# Designing a minibinder for HypC/HupF

The target is the bacterial hydrogenase assembly chaperone HypC/HupF.

Target sequence: MCVAIPGQIIEILGEESLVKFGGIKKLINTSLVEDLNVGDYVLVHVGCAIDKLEKEEAEATLEIFYELLKN

Starting binder sequence: SNEEELREMKRSVVRMAKLALDYAEKNGLLSEKVINLTERLLKRAKKPRTWILLKQTISLIIAYIIENGGGEDEEAIEEFKEFLNQ

Modelled complex:
Amino acid sequence: MCVAIPGQIIEILGEESLVKFGGIKKLINTSLVEDLNVGDYVLVHVGCAIDKLEKEEAEATLEIFYELLKN
Amino acid sequence: SNEEELREMKRSVVRMAKLALDYAEKNGLLSEKVINLTERLLKRAKKPRTWILLKQTISLIIAYIIENGGGEDEEAIEEFKEFLNQ
Repeated sequence: MCVAIPGQIIEILGEESLVKFGGIKKLINTSLVEDLNVGDYVLVHVGCAIDKLEKEEAEATLEIFYELLKN
Repeated sequence: SNEEELREMKRSVVRMAKLALDYAEKNGLLSEKVINLTERLLKRAKKPRTWILLKQTISLIIAYIIENGGGEDEEAIEEFKEFLNQ
């Protein structure tokens, strides 16, 4: 089962964007999601952004992950 | 319909989240911070395309509760396990 992961847009490069996931950055196909800006959050599945996430939803999700997985 | 299936999935996830938070609160298994973040997430997850993320997040919380909660209230734990197997 593939996992969908929140990531933050760092740079938009046409059909792809540089997306940050914690401490790493990867090129992600963002061509299917409209109206993206640097700083926006996207939900990424199998190398593609499948939709835009609201900032608050993405931040809460990531903080829950951090709190449950620390230590 | 496919849309109706997604709505049913979302309702199931929300129901299980509320049960899990109540269980965790009663048993001291989750911090107040995690409980509050989860409640906020439930209110903010409005797009059907992102409900898979909600399901994944609630599944992680439930797995954490099962791992740390022990054997109390076996009926609740069995329901949690059934949710994770869907």

All structures and changes in binding described here are predictions, not measurements.

## The binder's loop and helix 3

Trial 1. What happens when the binder changes K to E at position 47 and T to R at position 50? In the starting template, loop residue K47 forms a salt bridge with target D51 and hydrogen-bonds to the target's K52 backbone. T50, in helix 3, rests on target L43 and L53.

Result: Predicted binding is weaker, so the template stays. E47 makes no lasting contact, while R50 pairs with target D51 and E57. These salt bridges apparently cannot repay the lost loop contacts and hydrophobic packing.

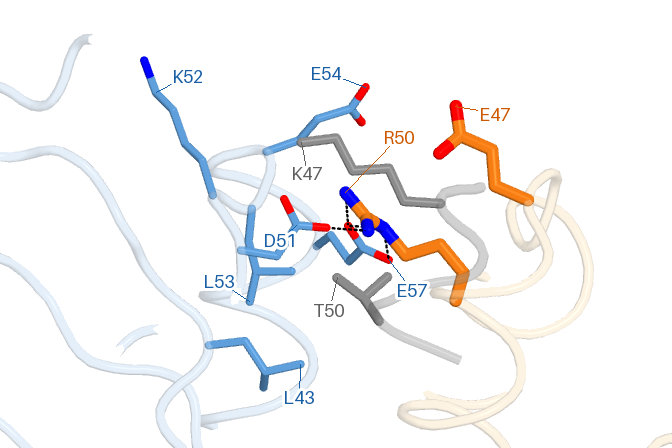
K to E at position 47 and T to R at position 50, with old side chains gray, new ones orange, and target residues, including D51 and E57, blue. Throughout, dashed lines are the polar contacts of just the one model drawn; the text follows the consensus of the predictions, so the two can differ.

Trial 2. How does the binder fare with K to Q at position 33 and L to A at position 53? K33, in helix 2, forms salt bridges with target E63 and E67. Binder L53 nestles among target P6, L43, L53 and T61.

Result: The pair is predicted to impair binding and is dropped. Q33 hydrogen-bonds to target E63, and A53 reaches only target L43. Lost charge pairing and a poorly covered hydrophobic patch could each contribute.

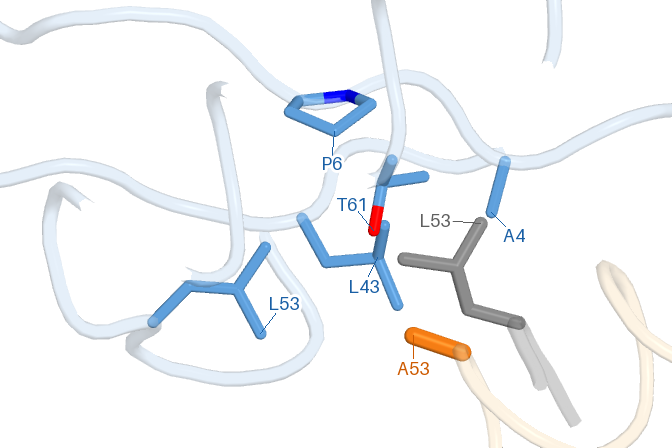
L to A at position 53, beside target P6, L43, L53 and T61.

Trial 3. What follows from K to S at position 47 and R to A at position 49? Binder K47 holds target D51 and K52, while R49, in helix 3, lies against that same D51.

Result: Predicted affinity decreases, and the template stands. A49 still touches target D51, but S47 has no stable partner, making the lost lysine the likelier cause.

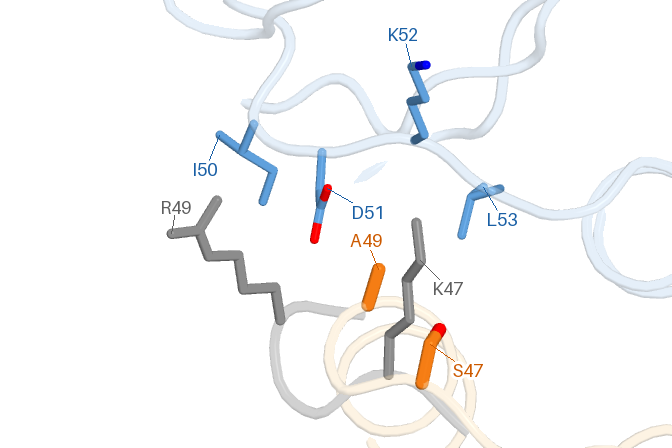
K to S at position 47 and R to A at position 49, near target D51 and K52.

## Facing the target's helix

Trial 4. What is the effect of A to H at position 45 and I to E at position 61? Binder A45, in the loop, grazes target E57, and I61, in helix 3, sits against target I64.

Result: Predicted binding is much weaker, and neither change is kept. H45 has no regular partner, and E61 lies against target L68. Placing a carboxylate on hydrophobic surface is probably costly, though the histidine may also disturb the loop.

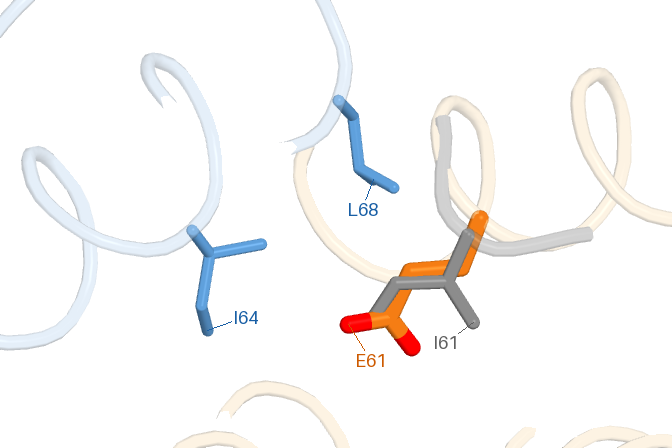
I to E at position 61, with target I64 and L68.

Trial 5. What about L to G at position 30 and L to K at position 41? Binder L30, in a loop, brushes target L68, while L41, in helix 2, leans on target E57.

Result: Predicted affinity decreases sharply, and the template stays. No reliable bound arrangement emerges, so contacts cannot explain the loss. Glycine may loosen the fold, or lysine may bring charge where a nonpolar side chain fits.

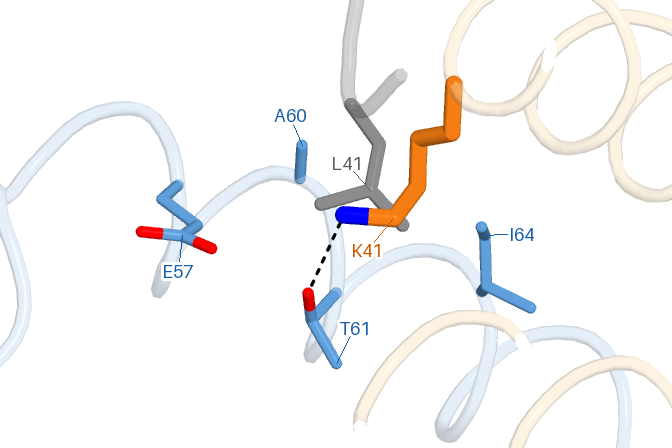
L to K at position 41, with target E57, A60, T61 and I64.

Trial 6. How does binding respond to R to I at position 40 and L to S at position 41? In binder helix 2, R40 just reaches target A60, and L41 meets target E57.

Result: The changes are predicted to impair binding greatly and are discarded. I40 makes no persistent contact, and S41 only skims target A60 and I64. Together with trial 5, this suggests that position 41 needs hydrophobic bulk, although neither trial isolates it.

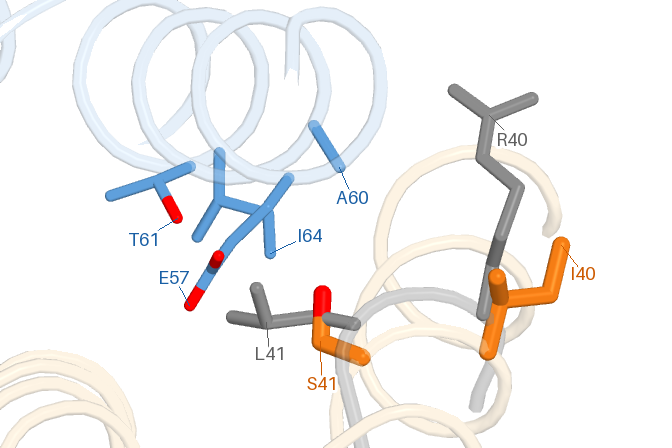
R to I at position 40 and L to S at position 41, opposite target E57, A60 and I64.

## Along helix 3 and neighbouring helix 2

Trial 7. What comes of K to H at position 55 and Q to T at position 56? In binder helix 3, K55 has no regular target partner. Q56 touches target V3 and A4 and hydrogen-bonds to the latter's backbone.

Result: Predicted binding is about the same, and the template is retained. H55 meets target M1, and T56 hydrogen-bonds to the backbone of target C2 and A4. Contacts lost at binder K47 may offset these gains.

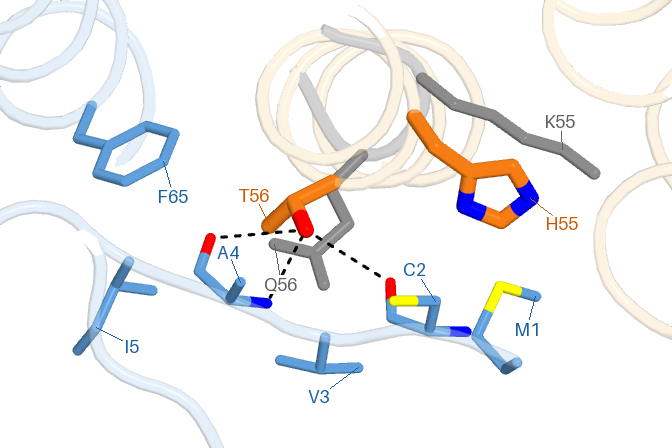
K to H at position 55 and Q to T at position 56, beside target M1, C2, V3 and A4.

Trial 8. What happens with N to H at position 27 and T to S at position 50? Binder N27, in helix 1, makes no sustained target contact, while T50 rests on target L43 and L53.

Result: Predicted affinity increases, and this design becomes the template. S50 hydrogen-bonds to target E57, and binder R49 takes over the bond to the target's K52 backbone as K47 lets go. A small polar residue may suit this acidic neighbourhood. H27 has no stable contact, but could help indirectly.

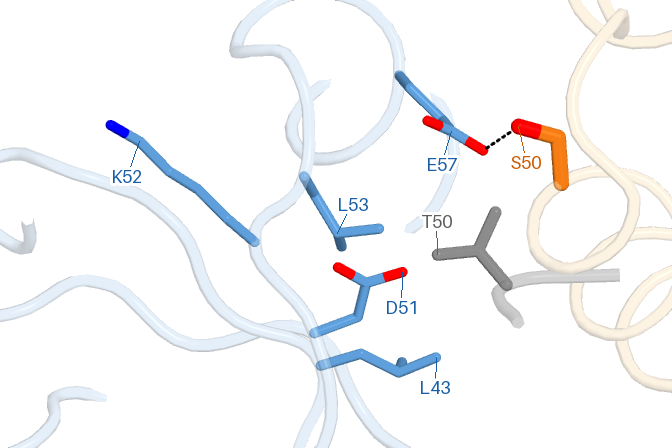
T to S at position 50, near target L43, L53 and E57.

Trial 9. How does the template respond to L to M at position 37 and Q to L at position 56? Binder L37, in helix 2, fits against target A60, E63 and I64, and Q56 engages target V3 and A4.

Result: Predicted binding is weaker, so both changes are dropped. M37 loses target A60, and L56 lies against target F65 instead of its former partners. Leucine's side chain cannot hydrogen-bond to the target backbone, which may explain part of the loss.

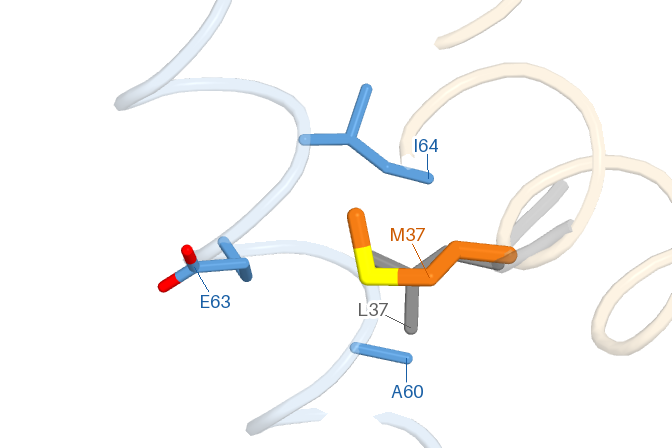
L to M at position 37, with target A60, E63 and I64.

Trial 10. What do R to A at position 49 and S to Q at position 59 do? Binder R49 now touches target L43, D51 and L53, forms salt bridges with target D51 and E57, and bonds to the target's K52 backbone. S59, in helix 3, has no lasting partner.

Result: The pair is predicted to improve binding and enters the template. A49 merely brushes target L43 and D51, and Q59 makes no firm contact, so their own contacts do not explain the gain. Helix 2 may settle better, since binder K33, L41 and R44 gain packing against target E67, T61 and E56, respectively.

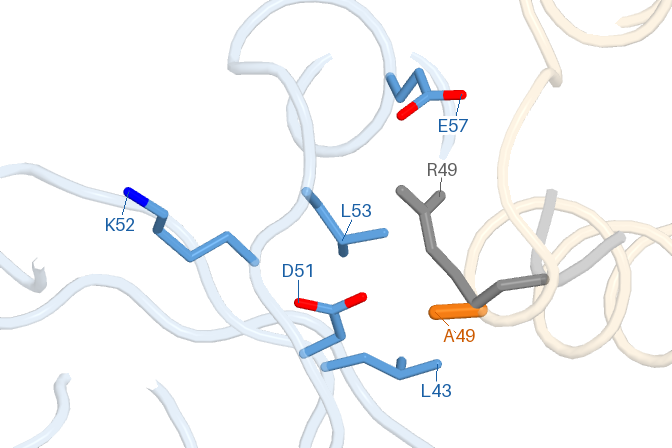
R to A at position 49, beside target L43, D51, K52 and E57.

Trial 11. What is the effect of K to L at position 33 and L to F at position 37? Binder K33 pairs with target E63 and E67, while L37 contacts target A60, E63 and I64.

Result: Predicted affinity decreases, leaving the template unchanged. F37 keeps the leucine's partners, but L33 only rests against target E63. The missing salt bridges are a plausible cause, though the bulky ring may also shift the helix.

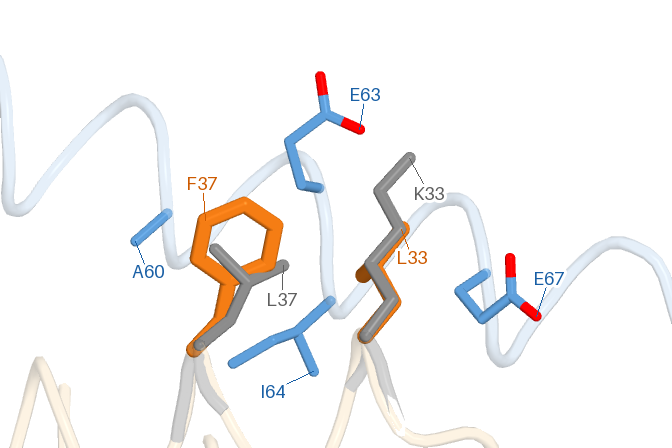
K to L at position 33 and L to F at position 37, facing target A60, E63, I64 and E67.

Trial 12. What follows from Q to T at position 56 and L to F at position 60? In binder helix 3, Q56 engages target V3 and A4, and L60 lies against target F65.

Result: Predicted affinity is essentially unchanged, and the template stays. T56 preserves the hydrogen bond to the target's A4 backbone, and F60 still meets target F65. Each replacement seems to do its predecessor's job.

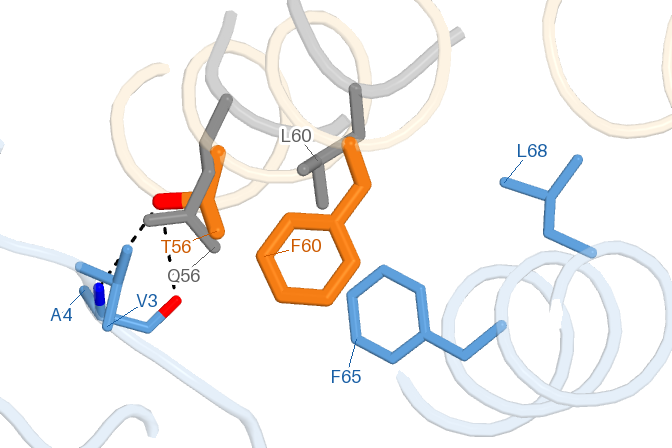
Q to T at position 56 and L to F at position 60, with target V3, A4 and F65.

## The target's acidic patch and its surroundings

Trial 13. How does the binder fare with R to K at position 44 and K to S at position 47? R44, in helix 2, forms a salt bridge with target E56. In this template, binder K47 again holds target D51 and the K52 backbone.

Result: Predicted binding is weaker, and the pair is set aside. K44 touches target E57 without a salt bridge, and S47 disengages. Lost charge pairing at either position could be responsible.

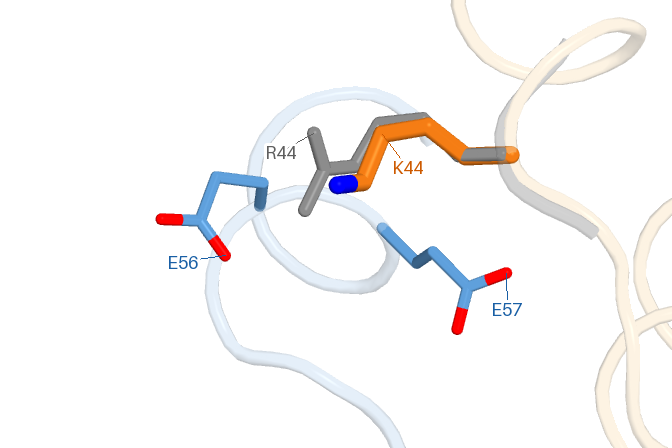
R to K at position 44, near target E56 and E57.

Trial 14. What about R to Y at position 44 and A to L at position 49? Binder R44 pairs with target E56, while A49 lightly contacts target L43 and D51.

Result: These changes are predicted to impair binding and are not kept. L49 packs against target L43, D51 and L53, but Y44 only grazes target E57. The added packing probably fails to replace the salt bridges lost at binder positions 44 and 47.

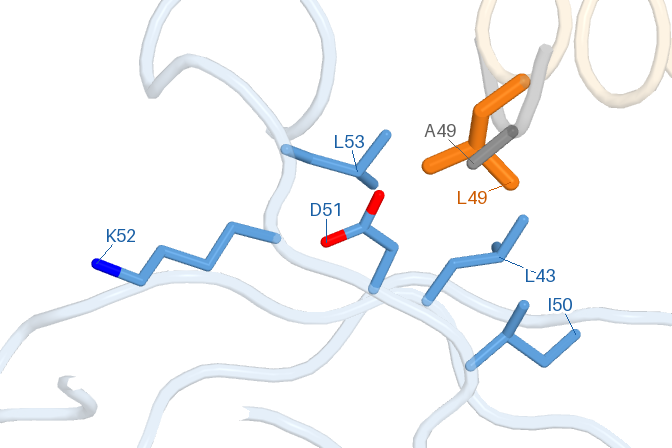
A to L at position 49, beside target L43, D51 and L53.

Trial 15. What happens when K to S at position 47 accompanies Q to T at position 56? Binder K47 holds target D51 and K52, and Q56 engages target V3 and A4.

Result: Predicted affinity decreases, and the template stands. S47 has no stable partner, and T56 touches target V3 without the backbone hydrogen bond. Since the designs with T56 in trials 7 and 12 hold level, losing the lysine is the likelier cause.

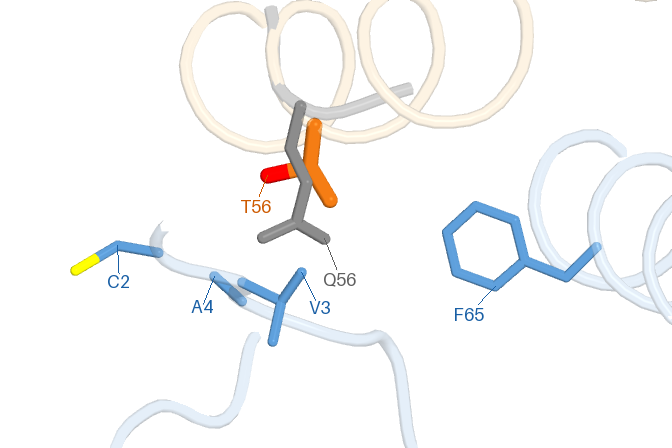
Q to T at position 56, with target C2, V3 and A4.

Trial 16. What comes of L to I at position 37 and K to E at position 47? Binder L37 sits against target A60, E63 and I64, while K47 bonds to target D51 and K52.

Result: Predicted binding is far weaker, and both changes are discarded. I37 retains the same partners, while E47 makes no lasting contact. Repulsion from target D51 is plausible, and the beta-branched isoleucine may also suit the helix less well.

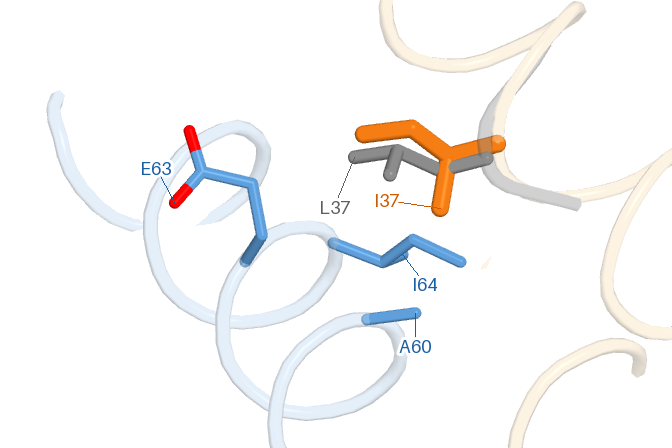
L to I at position 37, facing target A60, E63 and I64.

Trial 17. How does binding respond to V to I at position 34 and A to Y at position 45? Binder V34, in helix 2, rests on target E67, and A45 just reaches target E57.

Result: Predicted affinity decreases, so the template stays. I34 additionally reaches target L68, but Y45 finds no regular partner, and binder K47 releases target D51 and K52. As in trial 4, a large residue at position 45 may distort the loop.

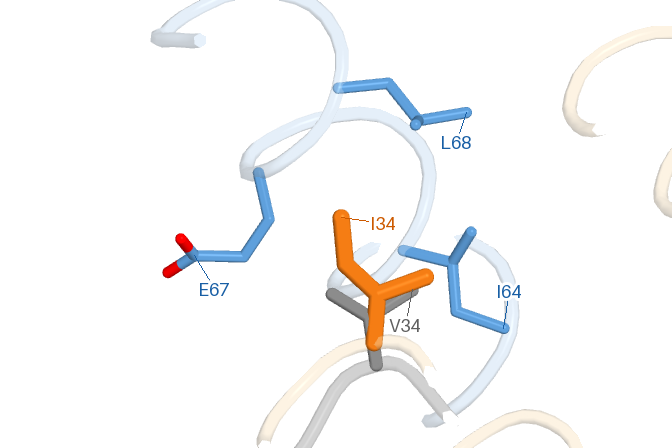
V to I at position 34, near target E67 and L68.

## The whole interface

The best design comes from trial 10, with a confidently modelled interface and stronger predicted binding than the start. It carries N to H at position 27, R to A at position 49, T to S at position 50 and S to Q at position 59.

Final binder sequence: SNEEELREMKRSVVRMAKLALDYAEKHGLLSEKVINLTERLLKRAKKPASWILLKQTIQLIIAYIIENGGGEDEEAIEEFKEFLNQ

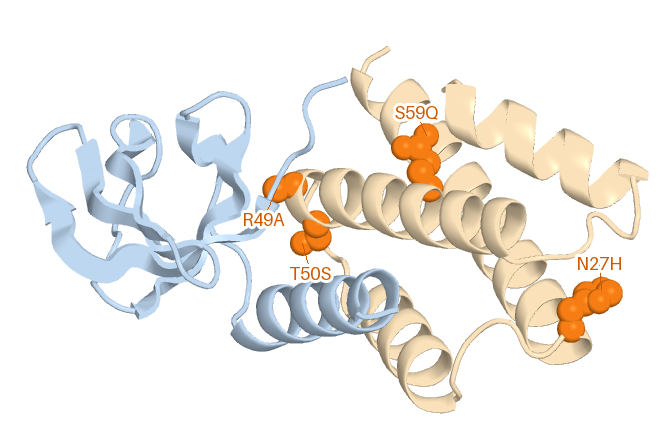
The final complex, with the target pale blue, the binder pale orange and side chains that differ from the start as orange spheres.

Because the changes come in pairs, preferences at single positions are inferences. The predictions favor a hydrophobic centre, with binder L37, L41, T57, L60, I61 and Y64 covering the target helix around A60, T61, I64, F65 and L68, and binder L53 reaching target P6 and L43.

Around that centre, they favor positive charges at binder K33, R44 and K47, facing target E63 and E67, E56, and D51, respectively. They also favor small residues at binder positions 45, 49 and 50, and a side chain at position 56 that can hydrogen-bond to the target's A4 backbone.

The predictions argue against shrinking the binder's leucines at 41 and 53, putting charge at 41 or 61, and removing or reversing the charge at 47. Extra contacts alone do not ensure stronger predicted binding, particularly when existing salt bridges are lost along the way.